# Sequence variants of a minibinder against a DUF222 domain-containing protein

The target was a DUF222 domain-containing protein from Microbacteriaceae.

Target sequence: MRANLLAILSGDAPQGLSASERARLRRYRNELMHSPDPDRILGAWVREQAPLKLQVAASDLADLAADERIVKSGFSDPRAEIAAAGQLEARVAKDDADAIRREYLLRPSERPNVLLHLADEKPPSPLPLGLLLVDLAQHDGVRERSRVAELLRKVDA

Starting binder sequence: SEEDEGLTEEEKAAKKLYEEAMAQMQELQKLKEKNGPAAFKEPEMKEKVAKALSIIFNYEAAN

Predicted structure:
């Protein structure tokens, strides 16, 4: 169900659905599209670990953002339309996370300039829309909530 | 550390080690900026980075 929810949010065809699973998926999608708080619903459906809150040296930020092992997400994806100069939000495969942290000397920070989501596998580039929505929904900001709602309307179009 | 009142001796030692590892990461960053990333191809340097990061992230996971 989780993978099929992410697929339909990304505009992809869900796979291997029984009639009851299709009905359930349609109900979840309708609930999401009509919710006043889609961020909370996305969080409940797709339980994701919080991203690592890290610091990178400002001089290394552009190189990190261009690293082929990471895929931009959240406020760093152009579809978010959020100005976040000097900051990066991205996904990385768990198996690559240690190498990335070592190469860029990433340190935990209470004032992070890097949010790094650990994934089981490296996602496609560009990031599937469903994963972008899930990552944006983890933020507590008004701009992120507005973009989630706006991007959800585009899924229907 | 003044804000560490109530910590056990074990917790104080772990926090000190964490703080030392964070300070070492700052020194390693300065070295990278001075000498370039090629300085980190040496096995000794890679081990220093890996050791400091292990201490840092293990502490963060426990706290």

All structures and effects on binding described here were computed, and none was tested experimentally.

1. E33K with F57R: predicted binding held about steady versus the parent sequence, meaning the best design so far, here the starting binder. On binder helix 3, F57 had rested against target L54, R101 and P108, and R57 traded that packing for a salt bridge to target D98. On helix 1, E33 had only grazed target A57 and S59, and K33 made no lasting contact. Elsewhere, binder Q29 gained hydrogen bonds to the target backbone and Q26 gained packing, while M22, A50 and E60 lost theirs. Gains and losses may have cancelled, and neither mutation was kept.

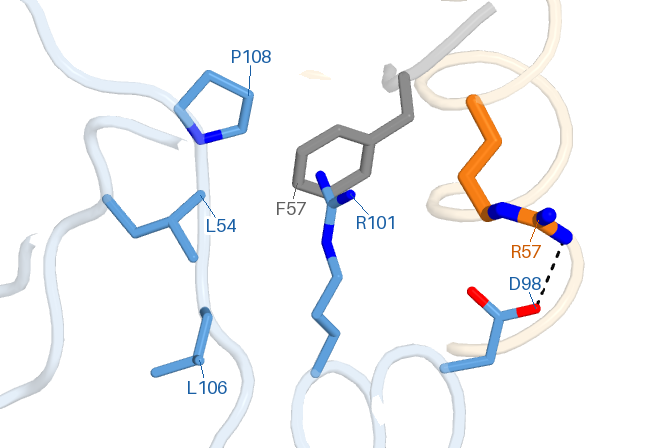
Binder F57R is shown near target L54, D98, R101 and P108, with the old side chain gray, the new one orange and target residues blue. In every panel, a dashed line is a polar contact in that particular model; the discussion ignores those that don't recur across predictions.

2. The computed result for Q26E with K32Y was weaker binding to the target. In the parent, binder Q26 only brushed target R107, but K32, also on helix 1, formed a salt bridge with target D60, hydrogen-bonded to the backbone of E103 and lay against L105. The variant could not be placed reliably on the target, so its contacts were unknown. Tyrosine lacks lysine's positive charge, which made loss of the salt bridge a plausible cause. The pair was dropped.

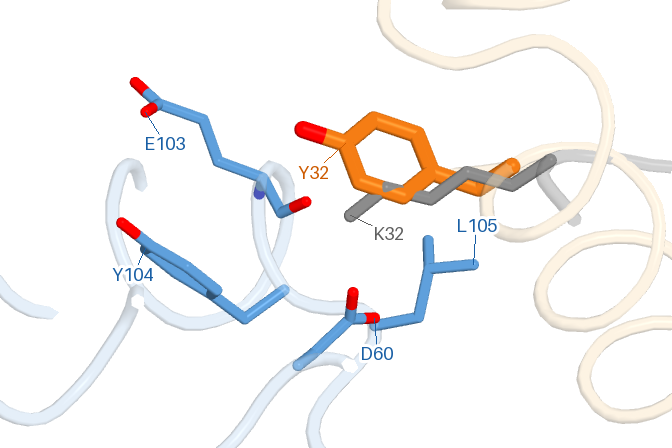
Binder K32Y is overlaid on the parent's pose beside target D60, E103 and L105.

3. Q29W with E33T in the binder was expected to lower affinity for the target. On helix 1, Q29 had fitted against target A57 and L105, whereas E33 sat at the fringe of the interface. The variant yielded no trustworthy model of the complex. Tryptophan's large ring system may have been hard to accommodate in glutamine's place, although its effect could not be separated from that of E33T. The parent sequence stayed.

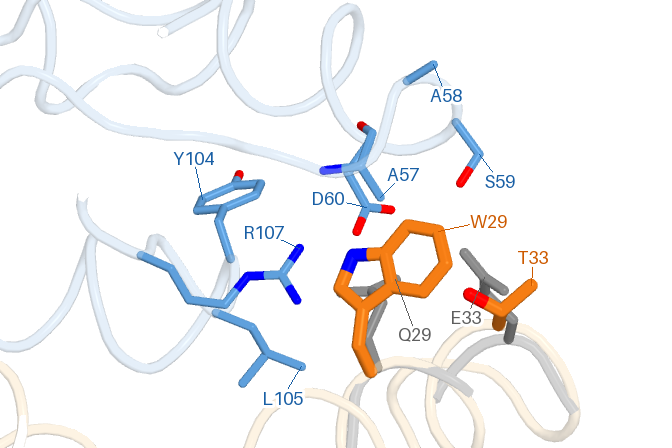
Binder Q29W and E33T are superimposed on the parent's pose near target A57, S59, D60 and L105.

4. Against the parent sequence, the variant with L28V and L53A lost on predicted affinity. Binder L28 on helix 1 had scarcely reached target L105, while L53 on helix 3 had leaned on target R101 and R102. Arginine offers a hydrocarbon stalk for packing as well as a charged tip, and alanine may have been too short to engage either. With two mutations and an uncertain binding position, this remained an inference. Neither was retained.

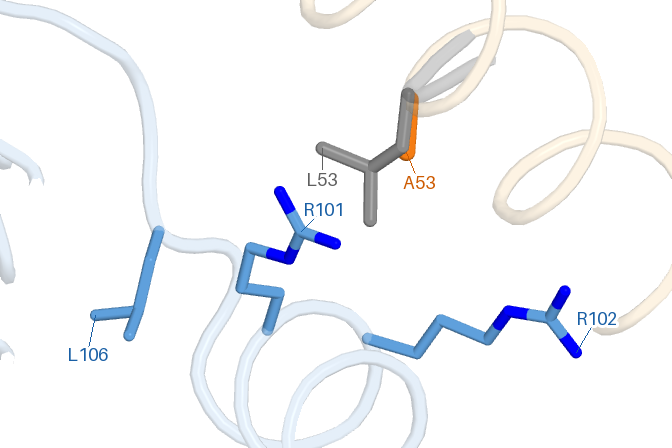
Binder L53A is laid onto the parent's pose next to target R101, R102 and L106.

5. With Q26E and E60R, the binder was predicted to bind the target more tightly. Binder E26 turned a glancing contact with target R107 into a salt bridge. Near the end of helix 3, binder R60 kept the packing on target P108 and added a salt bridge to target E110. Each mutation placed an opposite charge beside a charged target residue, so either or both could have helped. This variant became the parent sequence.

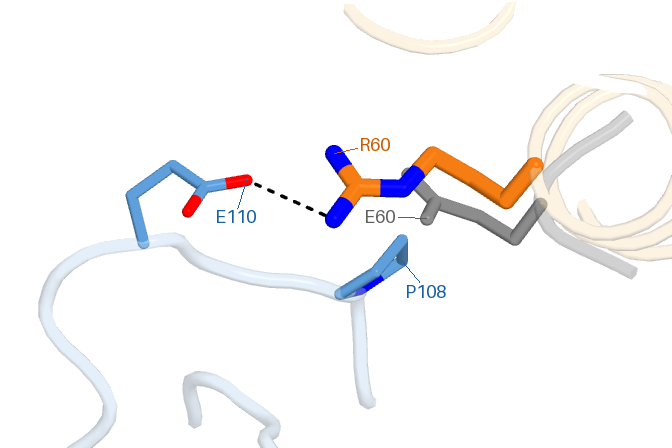
Binder E60R is shown beside target P108 and E110.

6. Q29I with F57S: modelled binding deteriorated versus the new parent sequence. Binder Q29 had contacted target A57 and L105 and, in this parent, hydrogen-bonded to target D60. Isoleucine packed against target L105 and R107 but could not supply that bond. Binder S57 hydrogen-bonded to target R101 while giving up the phenylalanine's packing across target L54, R101 and P108. A polar contact and a broad nonpolar one were thus lost together, and either might have explained the decline. Both mutations were discarded.

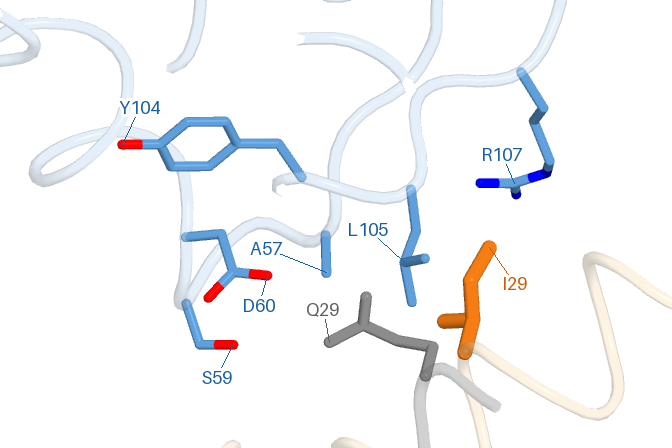
Binder Q29I is shown among target A57, D60, L105 and R107.

7. For Q29K with K32M, the calculation gave much weaker binding to the target. The mutations moved a positive charge about one turn along binder helix 1 and replaced both side chains that had bonded to target D60. Methionine cannot form the salt bridge that K32 made, and a lysine at position 29 apparently did not compensate. No dependable bound arrangement emerged to confirm this, and the variant was set aside.

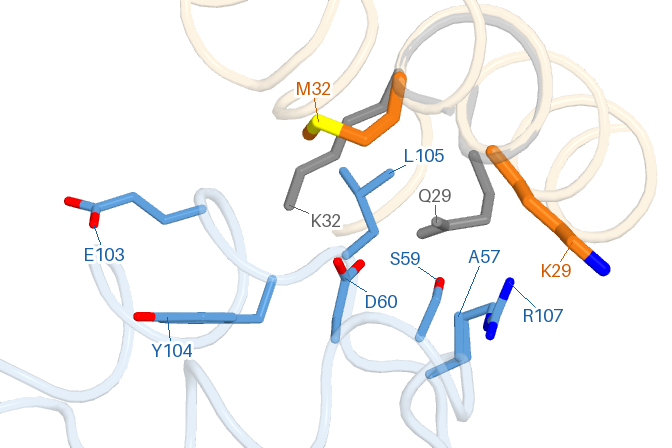
Binder K32M and Q29K are overlaid on the parent's pose near target D60, E103, L105 and R107.

8. Q29E in the binder was expected to reduce affinity for the target. Binder E29 still touched target A57, and it gained a hydrogen bond to that residue's backbone and a salt bridge to target R107. However, it lost glutamine's contacts with target L105 and D60, and binder E26 lost its own bridge to R107. The new salt bridge therefore seemed merely to replace an existing one, while bringing a negative charge toward the acidic target D60. Q29 was retained.

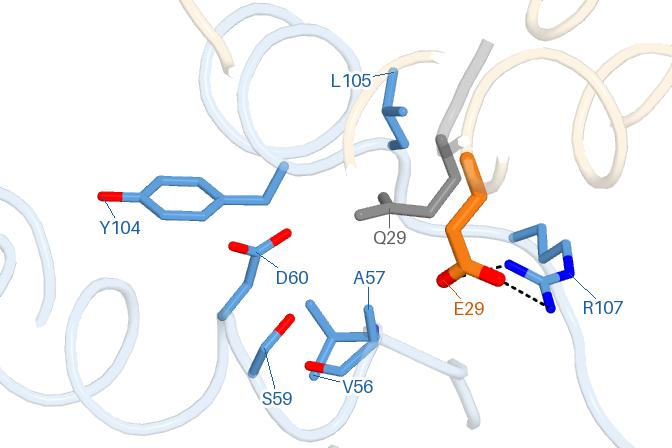
Binder Q29E is shown with target A57, D60, L105 and R107.

9. Compared with the parent sequence, the variant carrying F40L and R60L won on predicted affinity. On binder helix 2, F40 had touched target L105 in the starting design but had no stable contact in the current parent, and L40 restored that packing. Binder L60 stayed against target P108 while surrendering the salt bridge to E110, and binder A50 lost contact with target R102. Leucine may have fitted one or both nonpolar sites better, though neither mutation was tried alone. Both were carried forward.

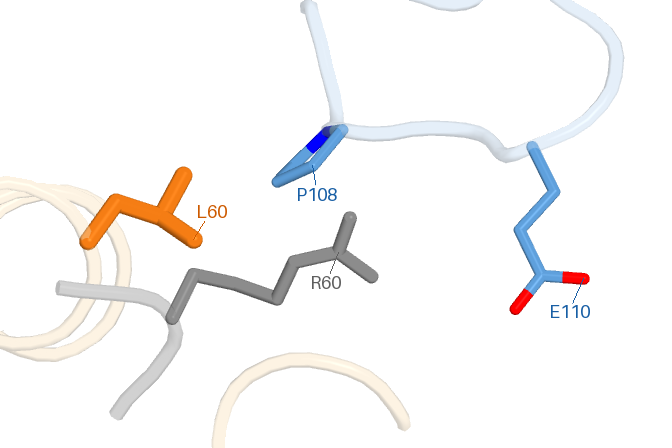
Binder R60L is shown next to target P108 and E110.

10. With L53F, the modelled binder appeared to bind the target less tightly. Like leucine, binder F53 lay against target R101 and R102, and it also reached target D98. The contacts alone did not explain the decline. One possibility was that a bulky, rigid ring fitted poorly among these charged side chains, despite touching more of them. The parent sequence was unchanged.

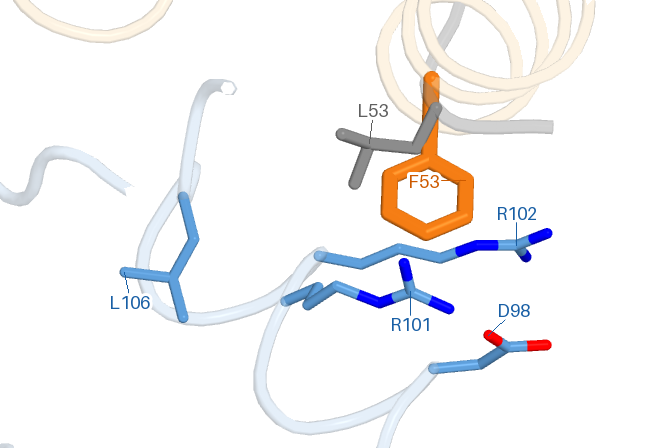
Binder L53F is shown facing target D98, R101 and R102.

11. L53D: predicted binding improved greatly over the parent sequence. Binder D53 preserved the packing against target R101 and R102 and formed salt bridges with both. Nearby, binder A50 regained contact with target R102, and binder S54 gained a hydrogen bond to it. The aspartate also sat close to the like-charged target D98, but attraction to the arginines presumably outweighed that repulsion. A site that leucine had served through packing alone thus seemed better suited to a complementary charge. L53D entered the parent sequence.

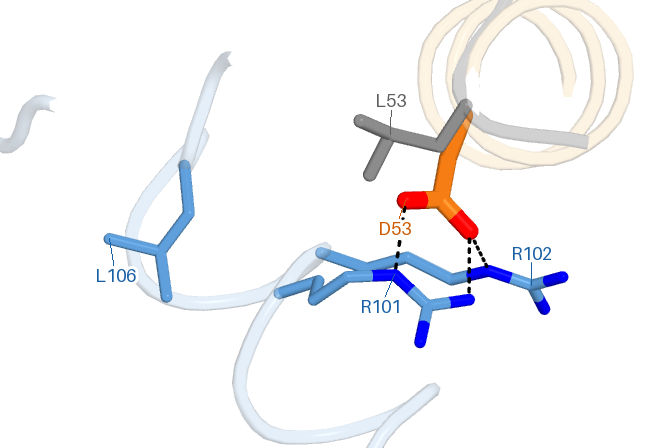
Binder L53D is shown with target R101, R102 and L106.

12. Much weaker binding to the target was computed for L40I with D53P. Binder L40 had rested on target L105, and D53 had bridged target R101 and R102. Proline removed that negative charge and, lacking a backbone amide hydrogen, may also have distorted helix 3. The variant's placement was too uncertain to interpret, and a cost from isoleucine's different shape could not be excluded. Neither mutation was kept.

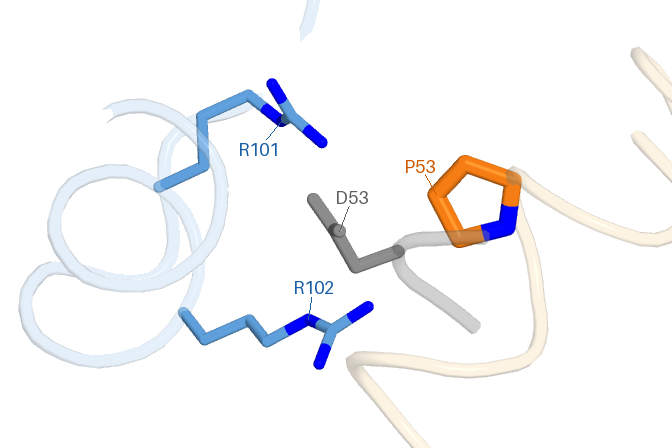
Binder D53P is superimposed on the parent's pose beside target R101 and R102.

13. D53M in the binder was expected to lower affinity for the target. The flexible methionine packed along target R101 and R102 and extended to L105, and binder E26 formed a salt bridge to target R107 that this parent lacked. Against those gains, the aspartate's salt bridges disappeared, as did the hydrogen bond from binder S54 to target R102. Extra nonpolar contact seemed a poor substitute for charge pairing here, and D53 stayed.

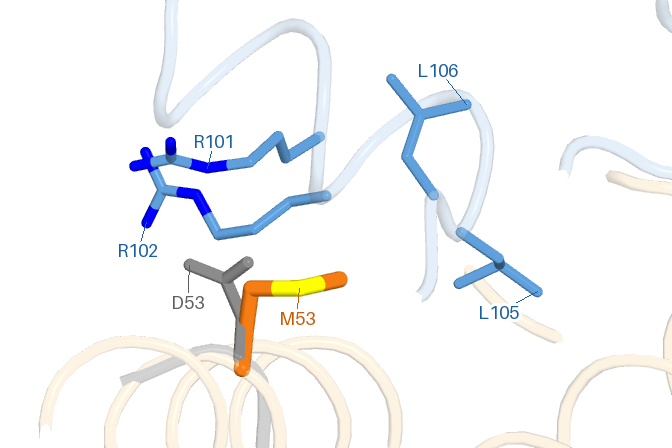
Binder D53M is shown among target R101, R102 and L105.

14. Against the parent sequence, the F57W variant roughly tied on predicted affinity. Binder W57 maintained phenylalanine's contacts with target L54, R101 and P108 and added one with target L52. This largely nonpolar patch apparently had room for a larger aromatic ring but offered little reward for the extra reach. The parent sequence kept F57.

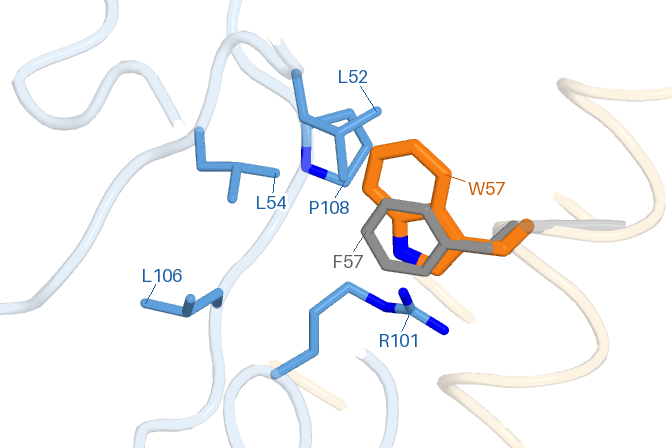
Binder F57W is shown against target L52, L54, R101 and P108.

15. With I56V and F57D, the binder was predicted to bind the target far less tightly. On helix 3, V56 still touched target P108, as I56 had. Binder D57 formed a salt bridge with target R101, but abandoned target L54 and P108 and sat near the negative charge of target D98. Lost aromatic packing and charge repulsion were likely contributors, although the smaller valine may have added to the cost. Unlike D53, this aspartate gained its salt bridge at the expense of existing packing. The pair was rejected.

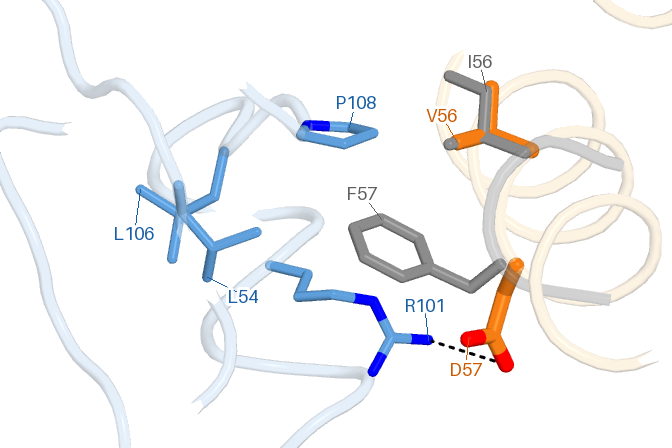
Binder F57D and I56V are shown near target L54, R101 and P108.

16. A50R: computed binding stayed about level with that of the parent sequence. On binder helix 3, R50 contacted target R102 as alanine had, while the hydrogen bond from binder S54 to that arginine was lost. The longer side chain found no new partner, which suggested that the position tolerated extra size without benefiting from it. A50 remained.

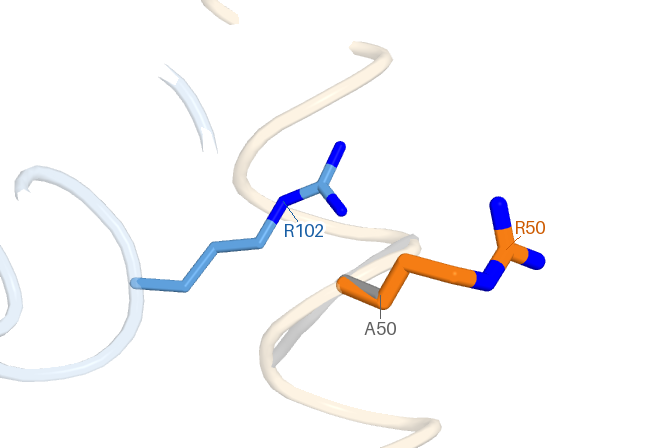
Binder A50R is shown beside target R102.

17. The prediction for D53L with F57I was much weaker binding to the target. Binder L53 still lay against target R101 and R102 but made no salt bridges, and binder S54 lost its hydrogen bond. Binder I57 reached only target R101, losing L54 and P108, which suggested that being nonpolar was not enough to span this patch. A regained contact between binder Q29 and target A57 evidently did not compensate. Both mutations probably contributed, and neither was adopted.

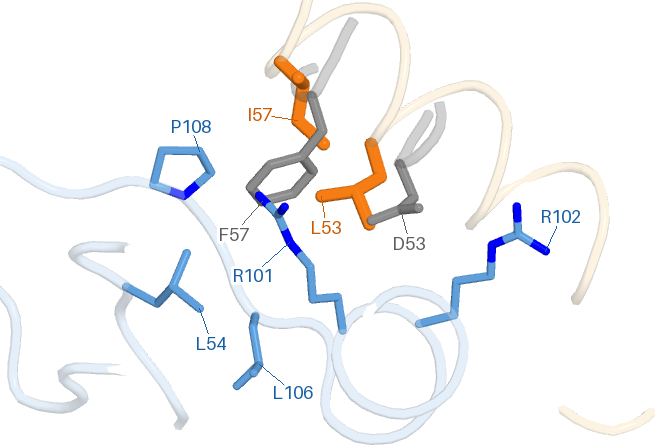
Binder D53L and F57I are shown with target L54, R101, R102 and P108.

The best design overall was variant 11, which was predicted to bind far better than the starting binder. It differed from the start by Q26E, F40L, L53D and E60L, the last reached by way of arginine.

Final binder sequence: SEEDEGLTEEEKAAKKLYEEAMAQMEELQKLKEKNGPAALKEPEMKEKVAKADSIIFNYLAAN

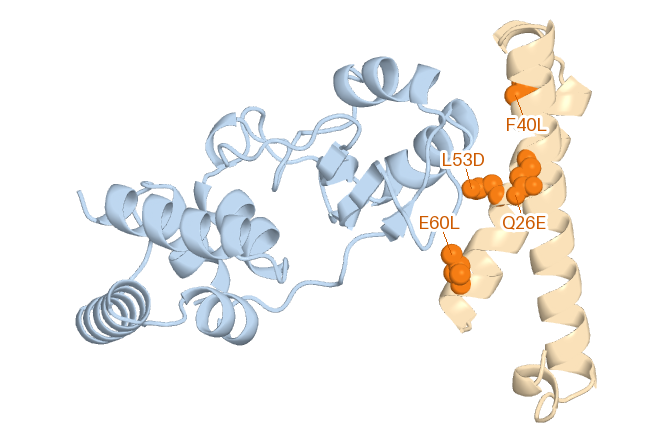
The whole final complex is shown with the target pale blue, the binder pale orange and the side chains that differ from the start as orange spheres.

For this target, the predictions favored a binder with a negative charge and an aromatic ring one turn apart on helix 3. The clearest preference was for aspartate at position 53, paired with target R101 and R102 and supported by a hydrogen bond from binder S54. Leucine, methionine and phenylalanine all fared worse there. At binder position 57, phenylalanine or tryptophan covered target L54, R101 and P108. Variants with serine, aspartate or isoleucine there declined, while one with arginine held level and bridged to target D98, although each carried a second mutation.

On helix 1, the predictions favored keeping lysine at position 32 opposite target D60 and a neutral glutamine at position 29 beside target L105. Nonpolar side chains completed the interface, with binder M25, L40 and V49 around target L105, and binder M22, I56 and L60 around target P108. Support for binder E26, L40 and L60 came only from paired mutations, and the E26 salt bridge was absent from the final model. Binder position 50 accepted either alanine or arginine.

The predictions argued against replacing binder Q29 or K32, putting proline or a nonpolar residue at position 53, or shrinking the side chain at position 57. They also cautioned against judging a new salt bridge without checking which contacts it displaced.